# Mutating a nanobody against a Lishizhenia sulfurtransferase

The target is a rhodanese-related sulfurtransferase from Lishizhenia, and the binder is a nanobody. The structures and every effect on binding described here come from computation, not experiment.

Target sequence: MGLLQKLFGPKTDFQALKDKGAILLDVRNPGEVKSAGIKAAINIPLQNLSSKEITKLKSKNKPVVCVCASGVRSNMAKSKLKAAGIDAYNGGAWSRMKPYFG

Starting nanobody: EVQLVESGGGLVQAGGSLRLSCAASGSIADSLQMRWYRQAPGKQRELVASITSSGITNYVDSVKGRFTISRDNAENTLYLQMNSLKPEDTAVYYCWDFDLVDSDGDYWGQGTQVTVSS

Predicted starting complex, target first:
């Protein structure tokens, strides 16, 4: 995280995104979120992240931070949202967002 | 200030039905997600069901097939239809709305008590 991140680009400032009113999107399945998660996150499993759901997210005009268990599904979610014109970010594992989103 | 008020709880025999309501003081039409939680005595509050603005529903396994979450945007009301009630469903039930809960995130109404007798 440290050296490679410093060499290859700026770090995402998740506190700044939270301060701008970013929506936290958890794309894990409900069973995963039931046992552990962030209450303030919206849970839409990646397979259910349809164009209809994306249109509703876009209408809020806010950044979206995507999370999941490890960062793989949330990177896919971020890509789908960015393709639709949403200011989207990969937050990685959901637990990493607890300091910012609670 | 927006408020959520739960109602419709009561005492019911096992196998019975109840319909819970959650009235919002503001519009829920653009709410991204609403949820029902419950808290049994001595237990932590747990998710029961959720519904997105486009109508995608999710349920915990213990209520799947018995409970139905729905919303009426014209009446600004969230519902939980509870069928085939069991004693383990006894709890105080709380509603939650992503867009109407303040930034502190821990605001809960008084809830509505559901008691299922054996």
């Amino acid at each position: 995280m440290g050296l490679l991140q410093k060499l290859f680009g700026p770090k995402t400032d998740f506190q700044a995104l939270k301060d701008k009113g970013a929506i936290l999107l958890d794309v894990r399945n409900p069973g995963e979120v039931k046992s552990a998660g962030i209450k303030a996150a919206i849970n839409i499993p990646l397979q259910n992240l349809s164009s209809k759901e994306i249109t509703k997210l876009k209408s809020k005009n806010k950044p979206v931070v995507c999370v999941c268990a490890s960062g793989v599904r949330s990177n896919m979610a971020k890509s789908k949202l960015k393709a639709a014109g949403i200011d989207a970010y990969n937050g990685g594992a959901w637990s990493r967002m607890k300091p910012y989103f609670g | 200030e927006v408020q959520l008020v739960e109602s419709g709880g009561g005492l019911v025999q096992a196998g019975g039905s109840l319909r819970l309501s959650c009235a919002a003081s503001g519009s829920i039409a653009d709410s991204l997600q609403m949820r029902w939680y419950r808290q049994a005595p001595g237990k932590q509050r747990e998710l029961v069901a959720s519904i997105t603005s486009s109508g995608i529903t999710n349920y915990v396994d213990s209520v799947k097939g018995r409970f139905t979450i729905s919303r009426d945007n014209a009446e600004n009301t969230l519902y939980l239809q509870m069928n085939s009630l069991k004693p383990e469903d006894t709890a105080v039930y709380y509603c939650w709305d992503f867009d109407l809960v303040d930034s502190d995130g821990d605001y809960w109404g008084q809830g509505t008590q559901v008691t299922v007798s054996s």

Numbering is sequential along each chain rather than by an antibody scheme, and mutations always refer to the binder.

The nanobody lies across a lysine-rich surface. In CDR1, Leu32 rests on the target's Ile42, Lys56 and Lys60, while Gln33 and Arg35 hydrogen-bond to the backbone of the target loop spanning Lys39 to Asn43. CDR2 gathers around the target's helical Glu53. In CDR3, Phe98 covers the target's Ile23, Ala40 and Ile42, and Asp99 and Asp106 pair with its Lys60 and Lys39, respectively.

## Round 1: L32F/R35H

L32F/R35H, both in CDR1, is predicted to weaken binding sharply. The variant has no reliable pose, so any explanation is inference. Phenylalanine may fit poorly where leucine meets the target's Ile42, and histidine is probably too short to reproduce Arg35's backbone hydrogen bonds. The starting design stays.

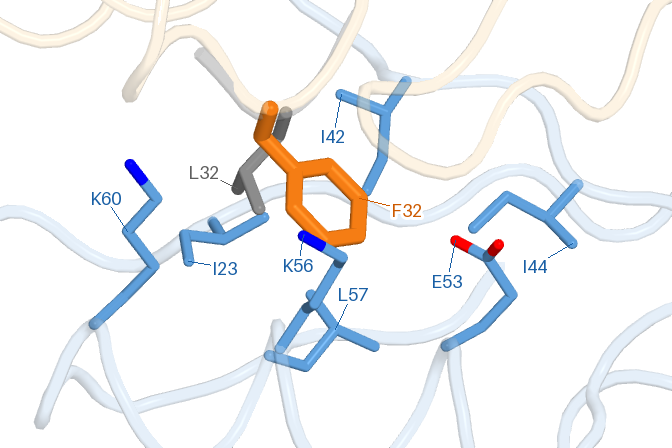
L32F near the target's Ile42, Lys56 and Lys60, with the old side chain gray, the new one orange and target residues blue. Only one of the repeated predictions is pictured each time, with dashes for its possible hydrogen bonds; the text goes by what most predictions agree on, which may be fewer bonds.

## Round 2: D30E

With D30E in CDR1, predicted binding is essentially unchanged. Asp30 makes a backbone hydrogen bond with the target's Lys60, whereas glutamate only grazes Lys56 and Lys60. The longer acid offers no evident advantage and is not kept.

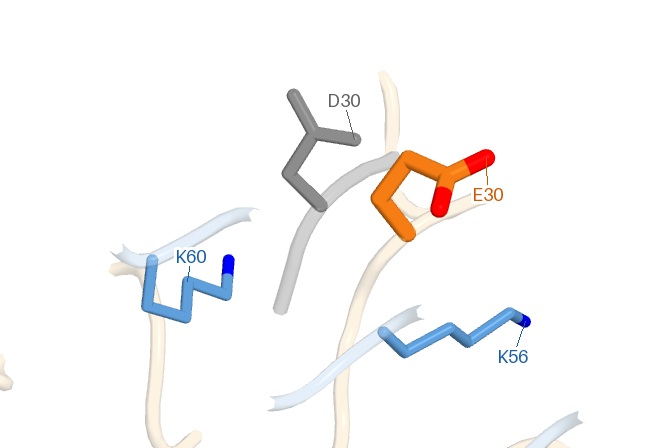
D30E beside the target's Lys56 and Lys60.

## Round 3: L32P/F98L

L32P/F98L, spanning CDR1 and CDR3, underperforms badly in silico and is dropped. Both original side chains lean on the target's Ile42, and the variant cannot be placed with confidence. Proline could distort CDR1 and leucine offers less surface than phenylalanine, but their effects cannot be separated here.

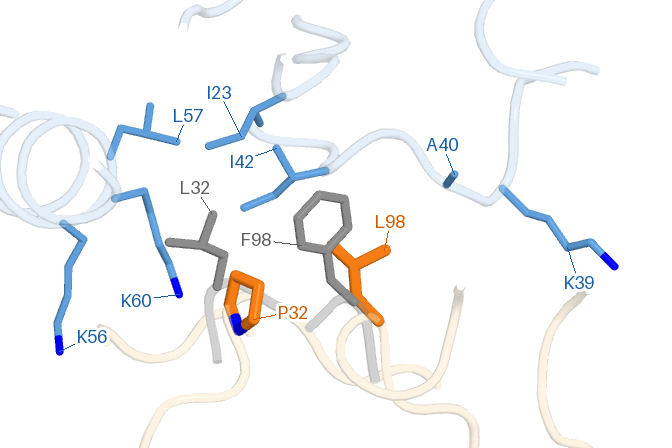
L32P/F98L around the target's Ile23, Ala40 and Ile42.

## Round 4: I56N/D106E

I56N/D106E is expected to be a weaker binder and is set aside. Ile56 in CDR2 lies against the target's Asn48 and Glu53, and Asp106 in CDR3 pairs with its Lys39. No dependable pose emerges; losing a nonpolar contact or lengthening the salt-bridging side chain could each contribute.

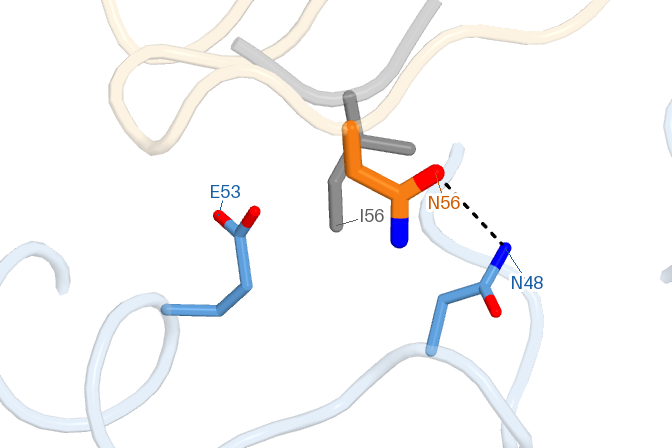
I56N next to the target's Asn48 and Glu53.

## Round 5: N58Y/F98Y

N58Y/F98Y outperforms the start in silico and becomes the best design so far. In CDR2, Tyr58 takes over asparagine's contact with the target's Pro30, and an aromatic face plausibly suits that ring better than an amide. In CDR3, Tyr98 keeps the target's Ala40 and Ile42 but lets go of Ile23. Neither mutation can be credited alone.

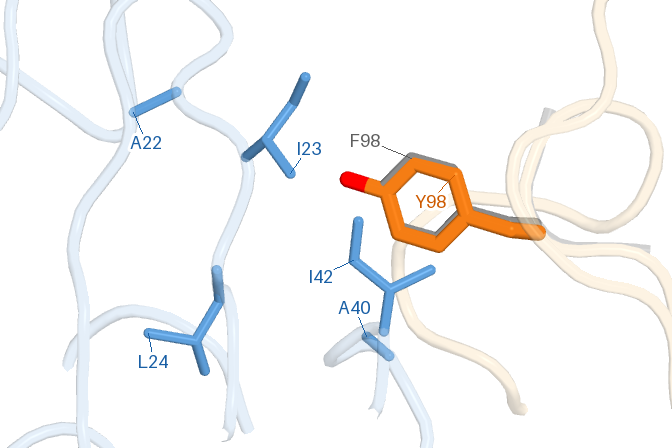
F98Y among the target's Ile23, Ala40 and Ile42.

## Round 6: D106Y

D106Y in CDR3 is predicted to strengthen binding and is carried forward. In the best design so far, Asp106 no longer holds a stable contact. Tyrosine lies against the target's Lys39 and Ala40, probably exploiting the lysine's hydrocarbon stem.

The rest of CDR3 adjusts: Leu100 reaches the target's Ile23 and Lys60, while Tyr98 leaves Ala40 and Asp99 loses its salt bridge to Lys60. Here, added packing appears to outweigh a charge pair.

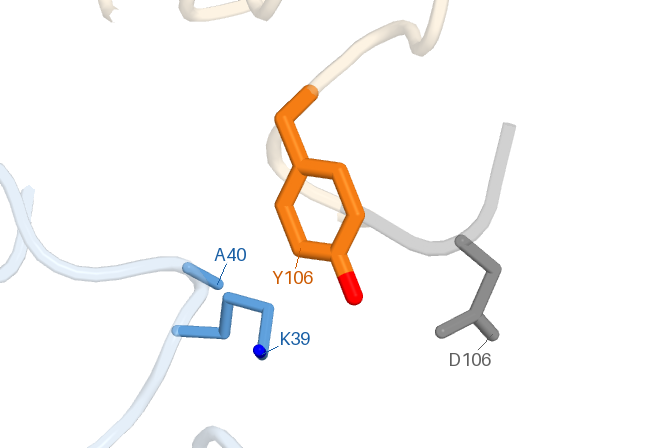
D106Y by the target's Lys39 and Ala40, with the old binder superposed on the new pose.

## Round 7: L32W/Y58L

For L32W/Y58L, predicted binding is greatly reduced, and neither mutation is kept. Leu32 now nestles among the target's Ile23, Ile42, Lys56, Leu57 and Lys60, where tryptophan may be too bulky. The aromatic contact of Tyr58 with the target's Pro30 is also replaced. Without a trustworthy pose, the cause remains open.

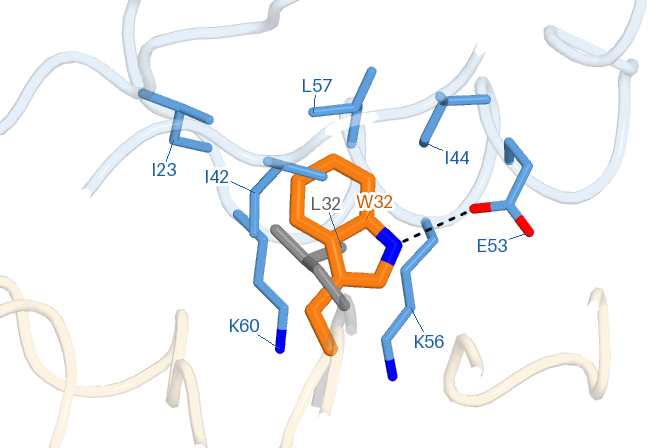
L32W amid the target's Ile23, Ile42, Lys56, Leu57 and Lys60.

## Round 8: L32E/T52K

L32E/T52K is expected to be a much weaker binder and is discarded. No convincing pose is found. Glutamate would bring charge into Leu32's largely nonpolar seat, while lysine removes the CDR2 hydroxyl that hydrogen-bonds to the target's Glu53. Charges that look complementary to nearby residues may still not fit.

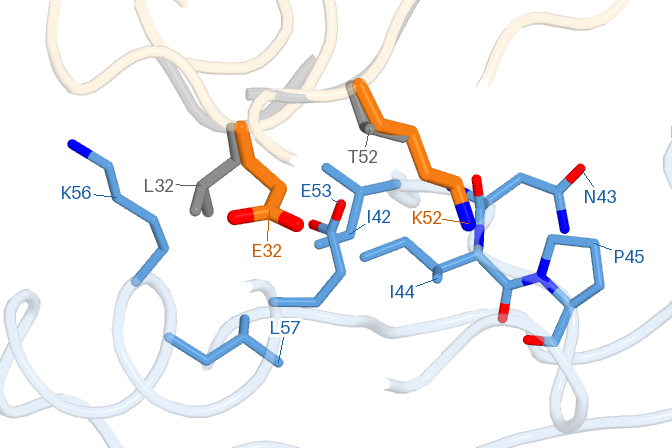
L32E/T52K near the target's Ile42, Glu53 and Lys56, with the variant superposed on the earlier pose.

## Round 9: Q33K/D104Y

Q33K/D104Y falls far behind in silico and is not retained. Gln33 in CDR1 hydrogen-bonds to the backbone of the target's Asn43, whereas Asp104 in CDR3 only brushes its Ala40. Losing the glutamine amide seems the likelier problem, though the mutations come together and the pose is uncertain.

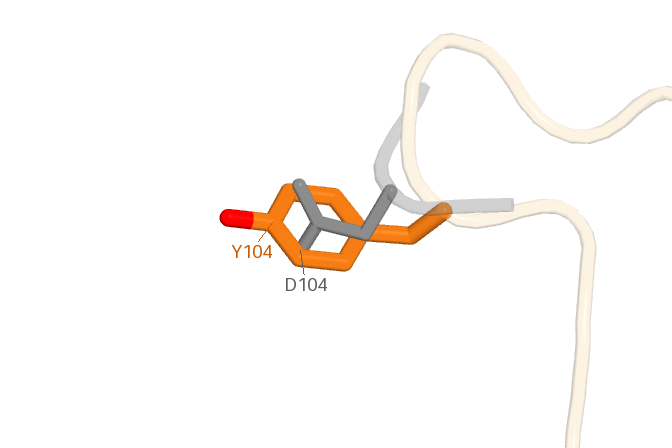
D104Y with the variant superposed on the earlier pose and no target residue near enough to show.

## Round 10: T52S

T52S in CDR2 is predicted to weaken binding, so threonine stays. Both residues hydrogen-bond to the target's Glu53, and the contacts do not explain the loss. Threonine's methyl group may fill space or help orient the hydroxyl.

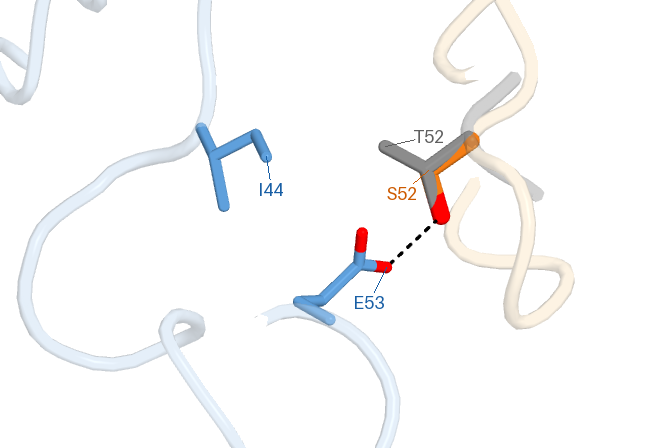
T52S beside the target's Ile44 and Glu53.

## Round 11: L100E/Y106S

With L100E/Y106S in CDR3, predicted binding is reduced. Leu100 had covered the target's Ile23 and Lys60, and Tyr106 its Lys39 and Ala40; neither replacement makes a lasting contact. Tyr98 regains the target's Ala40, apparently too little to offset the lost packing. Leucine and tyrosine remain.

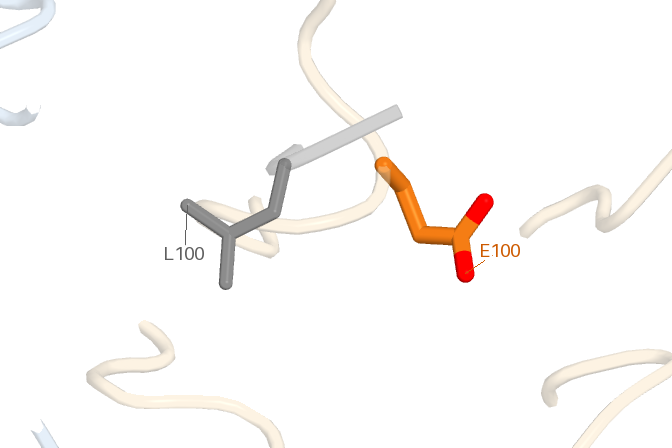
L100E with the old binder superposed on the new pose and no target residue within drawing range.

## Round 12: D102S/S103P

D102S/S103P, also in CDR3, is expected to be a stronger binder and becomes the best design so far. Position 102 has no persistent contact before or after. Ser103 had rested on the target's Lys18 and made a backbone hydrogen bond with it, while proline scarcely reaches it. Tyr98 recovers the target's Ala40. These contacts hardly explain the gain; a stiffer or better-shaped loop is one possibility.

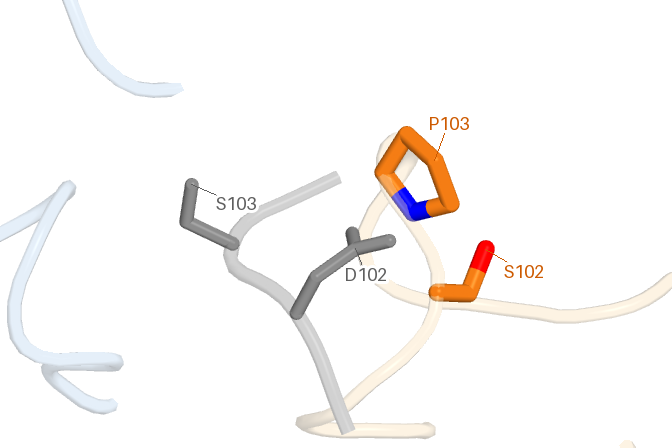
D102S/S103P with the old binder superposed on the new pose and no target residue close enough to appear.

## Round 13: L32A/L100R

L32A/L100R is predicted to weaken binding severely and is left behind. Both leucines, from CDR1 and CDR3, touch the target's Ile23 and Lys60. Alanine would leave a gap, and arginine would bring positive charge toward the lysine. Either could matter, but there is no secure pose to check.

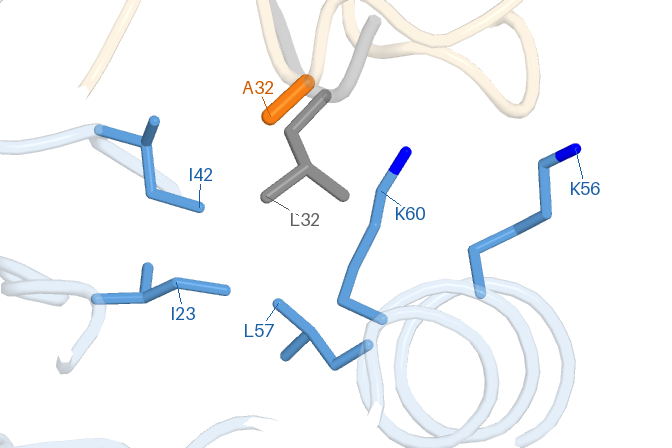
L32A facing the target's Ile23, Ile42, Lys56, Leu57 and Lys60.

## Round 14: D30E/T52Q

D30E/T52Q underperforms by a wide margin in silico and is dropped. Glu30 preserves Asp30's current salt bridge to the target's Lys56 and backbone bond with Lys60. Gln52 still hydrogen-bonds to the target's Glu53, and the binder's Ser53 and Ser54 add bonds to it.

Packing suffers, however: Leu32, Ile56 and Tyr98 lose the target's Ile23, Glu53 and Ala40, respectively. Since D30E alone was neutral in the starting design, the longer glutamine is the likelier cause.

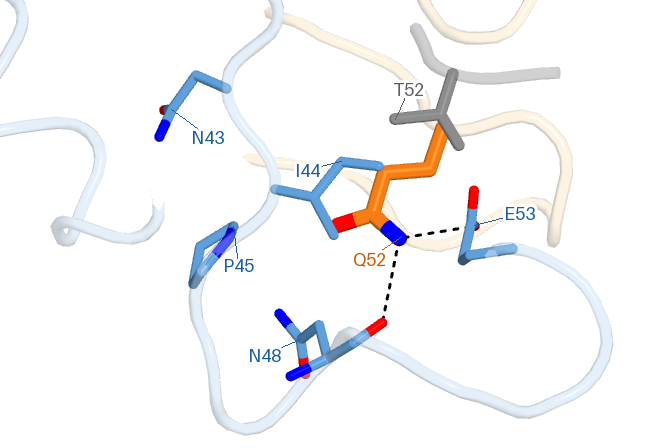
T52Q near the target's Ile44, Asn48 and Glu53.

## Round 15: L32F/T52I

L32F/T52I is expected to bind far more weakly and is not adopted. Phe32 touches the same target residues as leucine, while Ile52 trades the hydrogen bond to the target's Glu53 for contact with Ile44. The binder's Ser53 and Ser54 again add bonds to Glu53, but Ile56 slips off it, and Asp30 loses its bond with the target's Lys60. The resemblance to round 14 suggests a disturbed CDR2, although phenylalanine may also contribute.

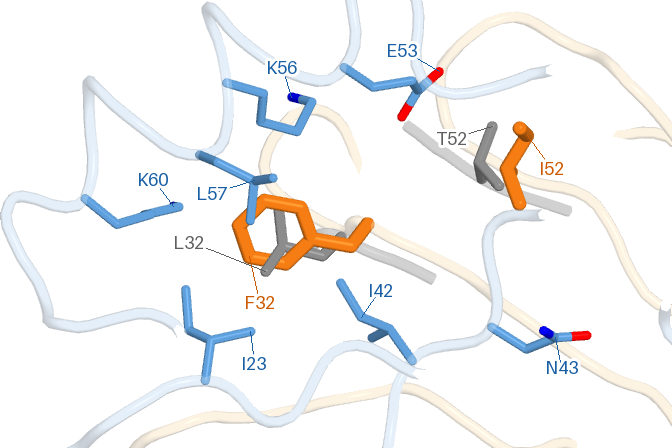
L32F/T52I with the target's Ile42, Glu53, Lys56 and Lys60.

## Round 16: Y58V/Y106I

Predicted binding drops steeply with Y58V/Y106I, so both tyrosines stay. The variant has no well-defined pose. The shorter, beta-branched replacements may fail to reach the target's Pro30 from CDR2, or to cover its Lys39 and Ala40 from CDR3.

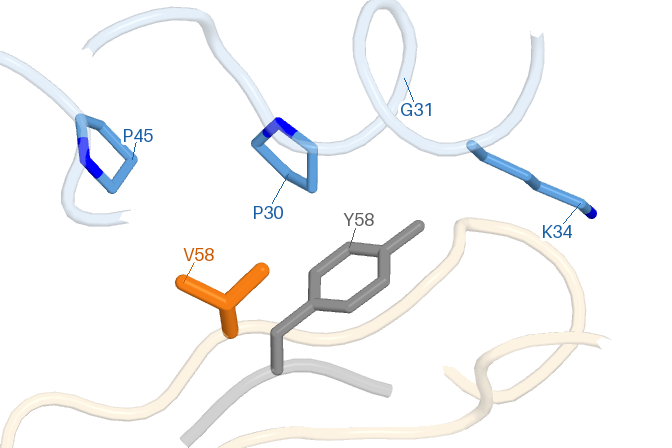
Y58V near the target's Pro30, Lys34 and Pro45.

## Round 17: S54V

S54V in CDR2 leaves predicted binding about the same and is not carried forward. Valine exchanges serine's hydrogen bond to the target's Glu53 for packing against Lys52 and Glu53. Meanwhile Ile56 loses the target's Glu53 and Tyr98 its Ala40. The gains and losses seem to cancel.

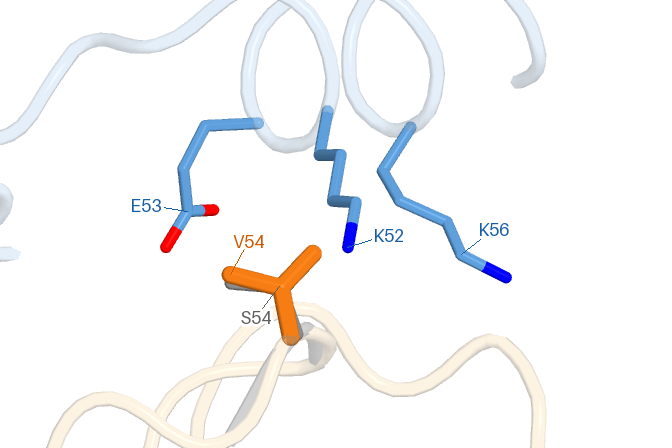
S54V beside the target's Lys52, Glu53 and Lys56.

## Round 18: Y58L/Y98L

Y58L/Y98L outperforms the best design so far in silico and is kept. Leu58 retains the target's Pro30 and adds Pro45, a suitable nonpolar pair for a leucine. Leu98 holds the target's Ala40 and Ile42 but releases Ala41. The binder's Arg35 regains its bond to the target's Lys39 backbone, and framework Glu46 forms a salt bridge with Lys34, while Leu32 gives up Ile23, Lys56 and Leu57.

The nanobody seems to settle differently, and the credit belongs to the pair. Both leucines appeared earlier alongside Leu32 mutations, which suggests that position 32 drove the losses in rounds 3 and 7, though the backgrounds differ.

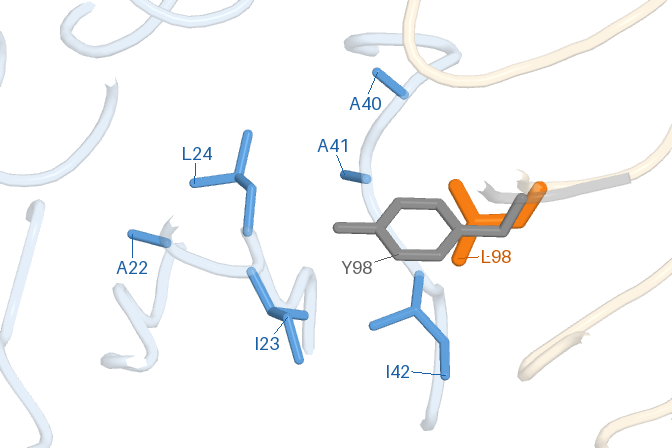
Y98L by the target's Ile23, Ala40, Ala41 and Ile42.

## The best design overall

The round 18 design carries N58L/F98L/D102S/S103P/D106Y relative to the start. It is expected to be a much stronger binder, and its interface is modelled with confidence.

Final nanobody: EVQLVESGGGLVQAGGSLRLSCAASGSIADSLQMRWYRQAPGKQRELVASITSSGITLYVDSVKGRFTISRDNAENTLYLQMNSLKPEDTAVYYCWDLDLVSPDGYYWGQGTQVTVSS

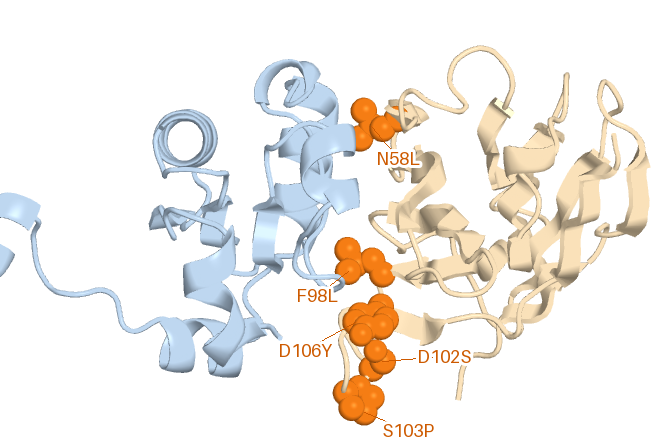
The final complex, with the target pale blue, the binder pale orange and side chains that differ from the start as orange spheres.

## What this target wants from a binder

The predictions favor moderately sized nonpolar side chains on the target's hydrophobic patches: Leu32 and Leu98 around Ile42, Leu100 on Ile23, and Leu58 against Pro30 and Pro45. At binder position 106, they favor tyrosine over the target's Lys39 and Ala40, the only gain traced to a single mutation.

The favored designs also keep their polar anchors: Gln33 and Arg35 on the target's loop backbone, and Thr52 at its Glu53, with Ile56 packed alongside. Binder position 30 tolerates either acid, and position 54 serine or valine. Ser102 with Pro103 is favored despite little direct contact.

The main things to avoid are replacing Thr52, where even serine lowers predicted binding, and replacing Leu32, where every variant fares much worse, though always with a second mutation. Nor do the predictions reward adding acids merely because the target is rich in lysine. They lean toward covering those lysines' stems and the nonpolar surface between them while preserving the backbone hydrogen bonds.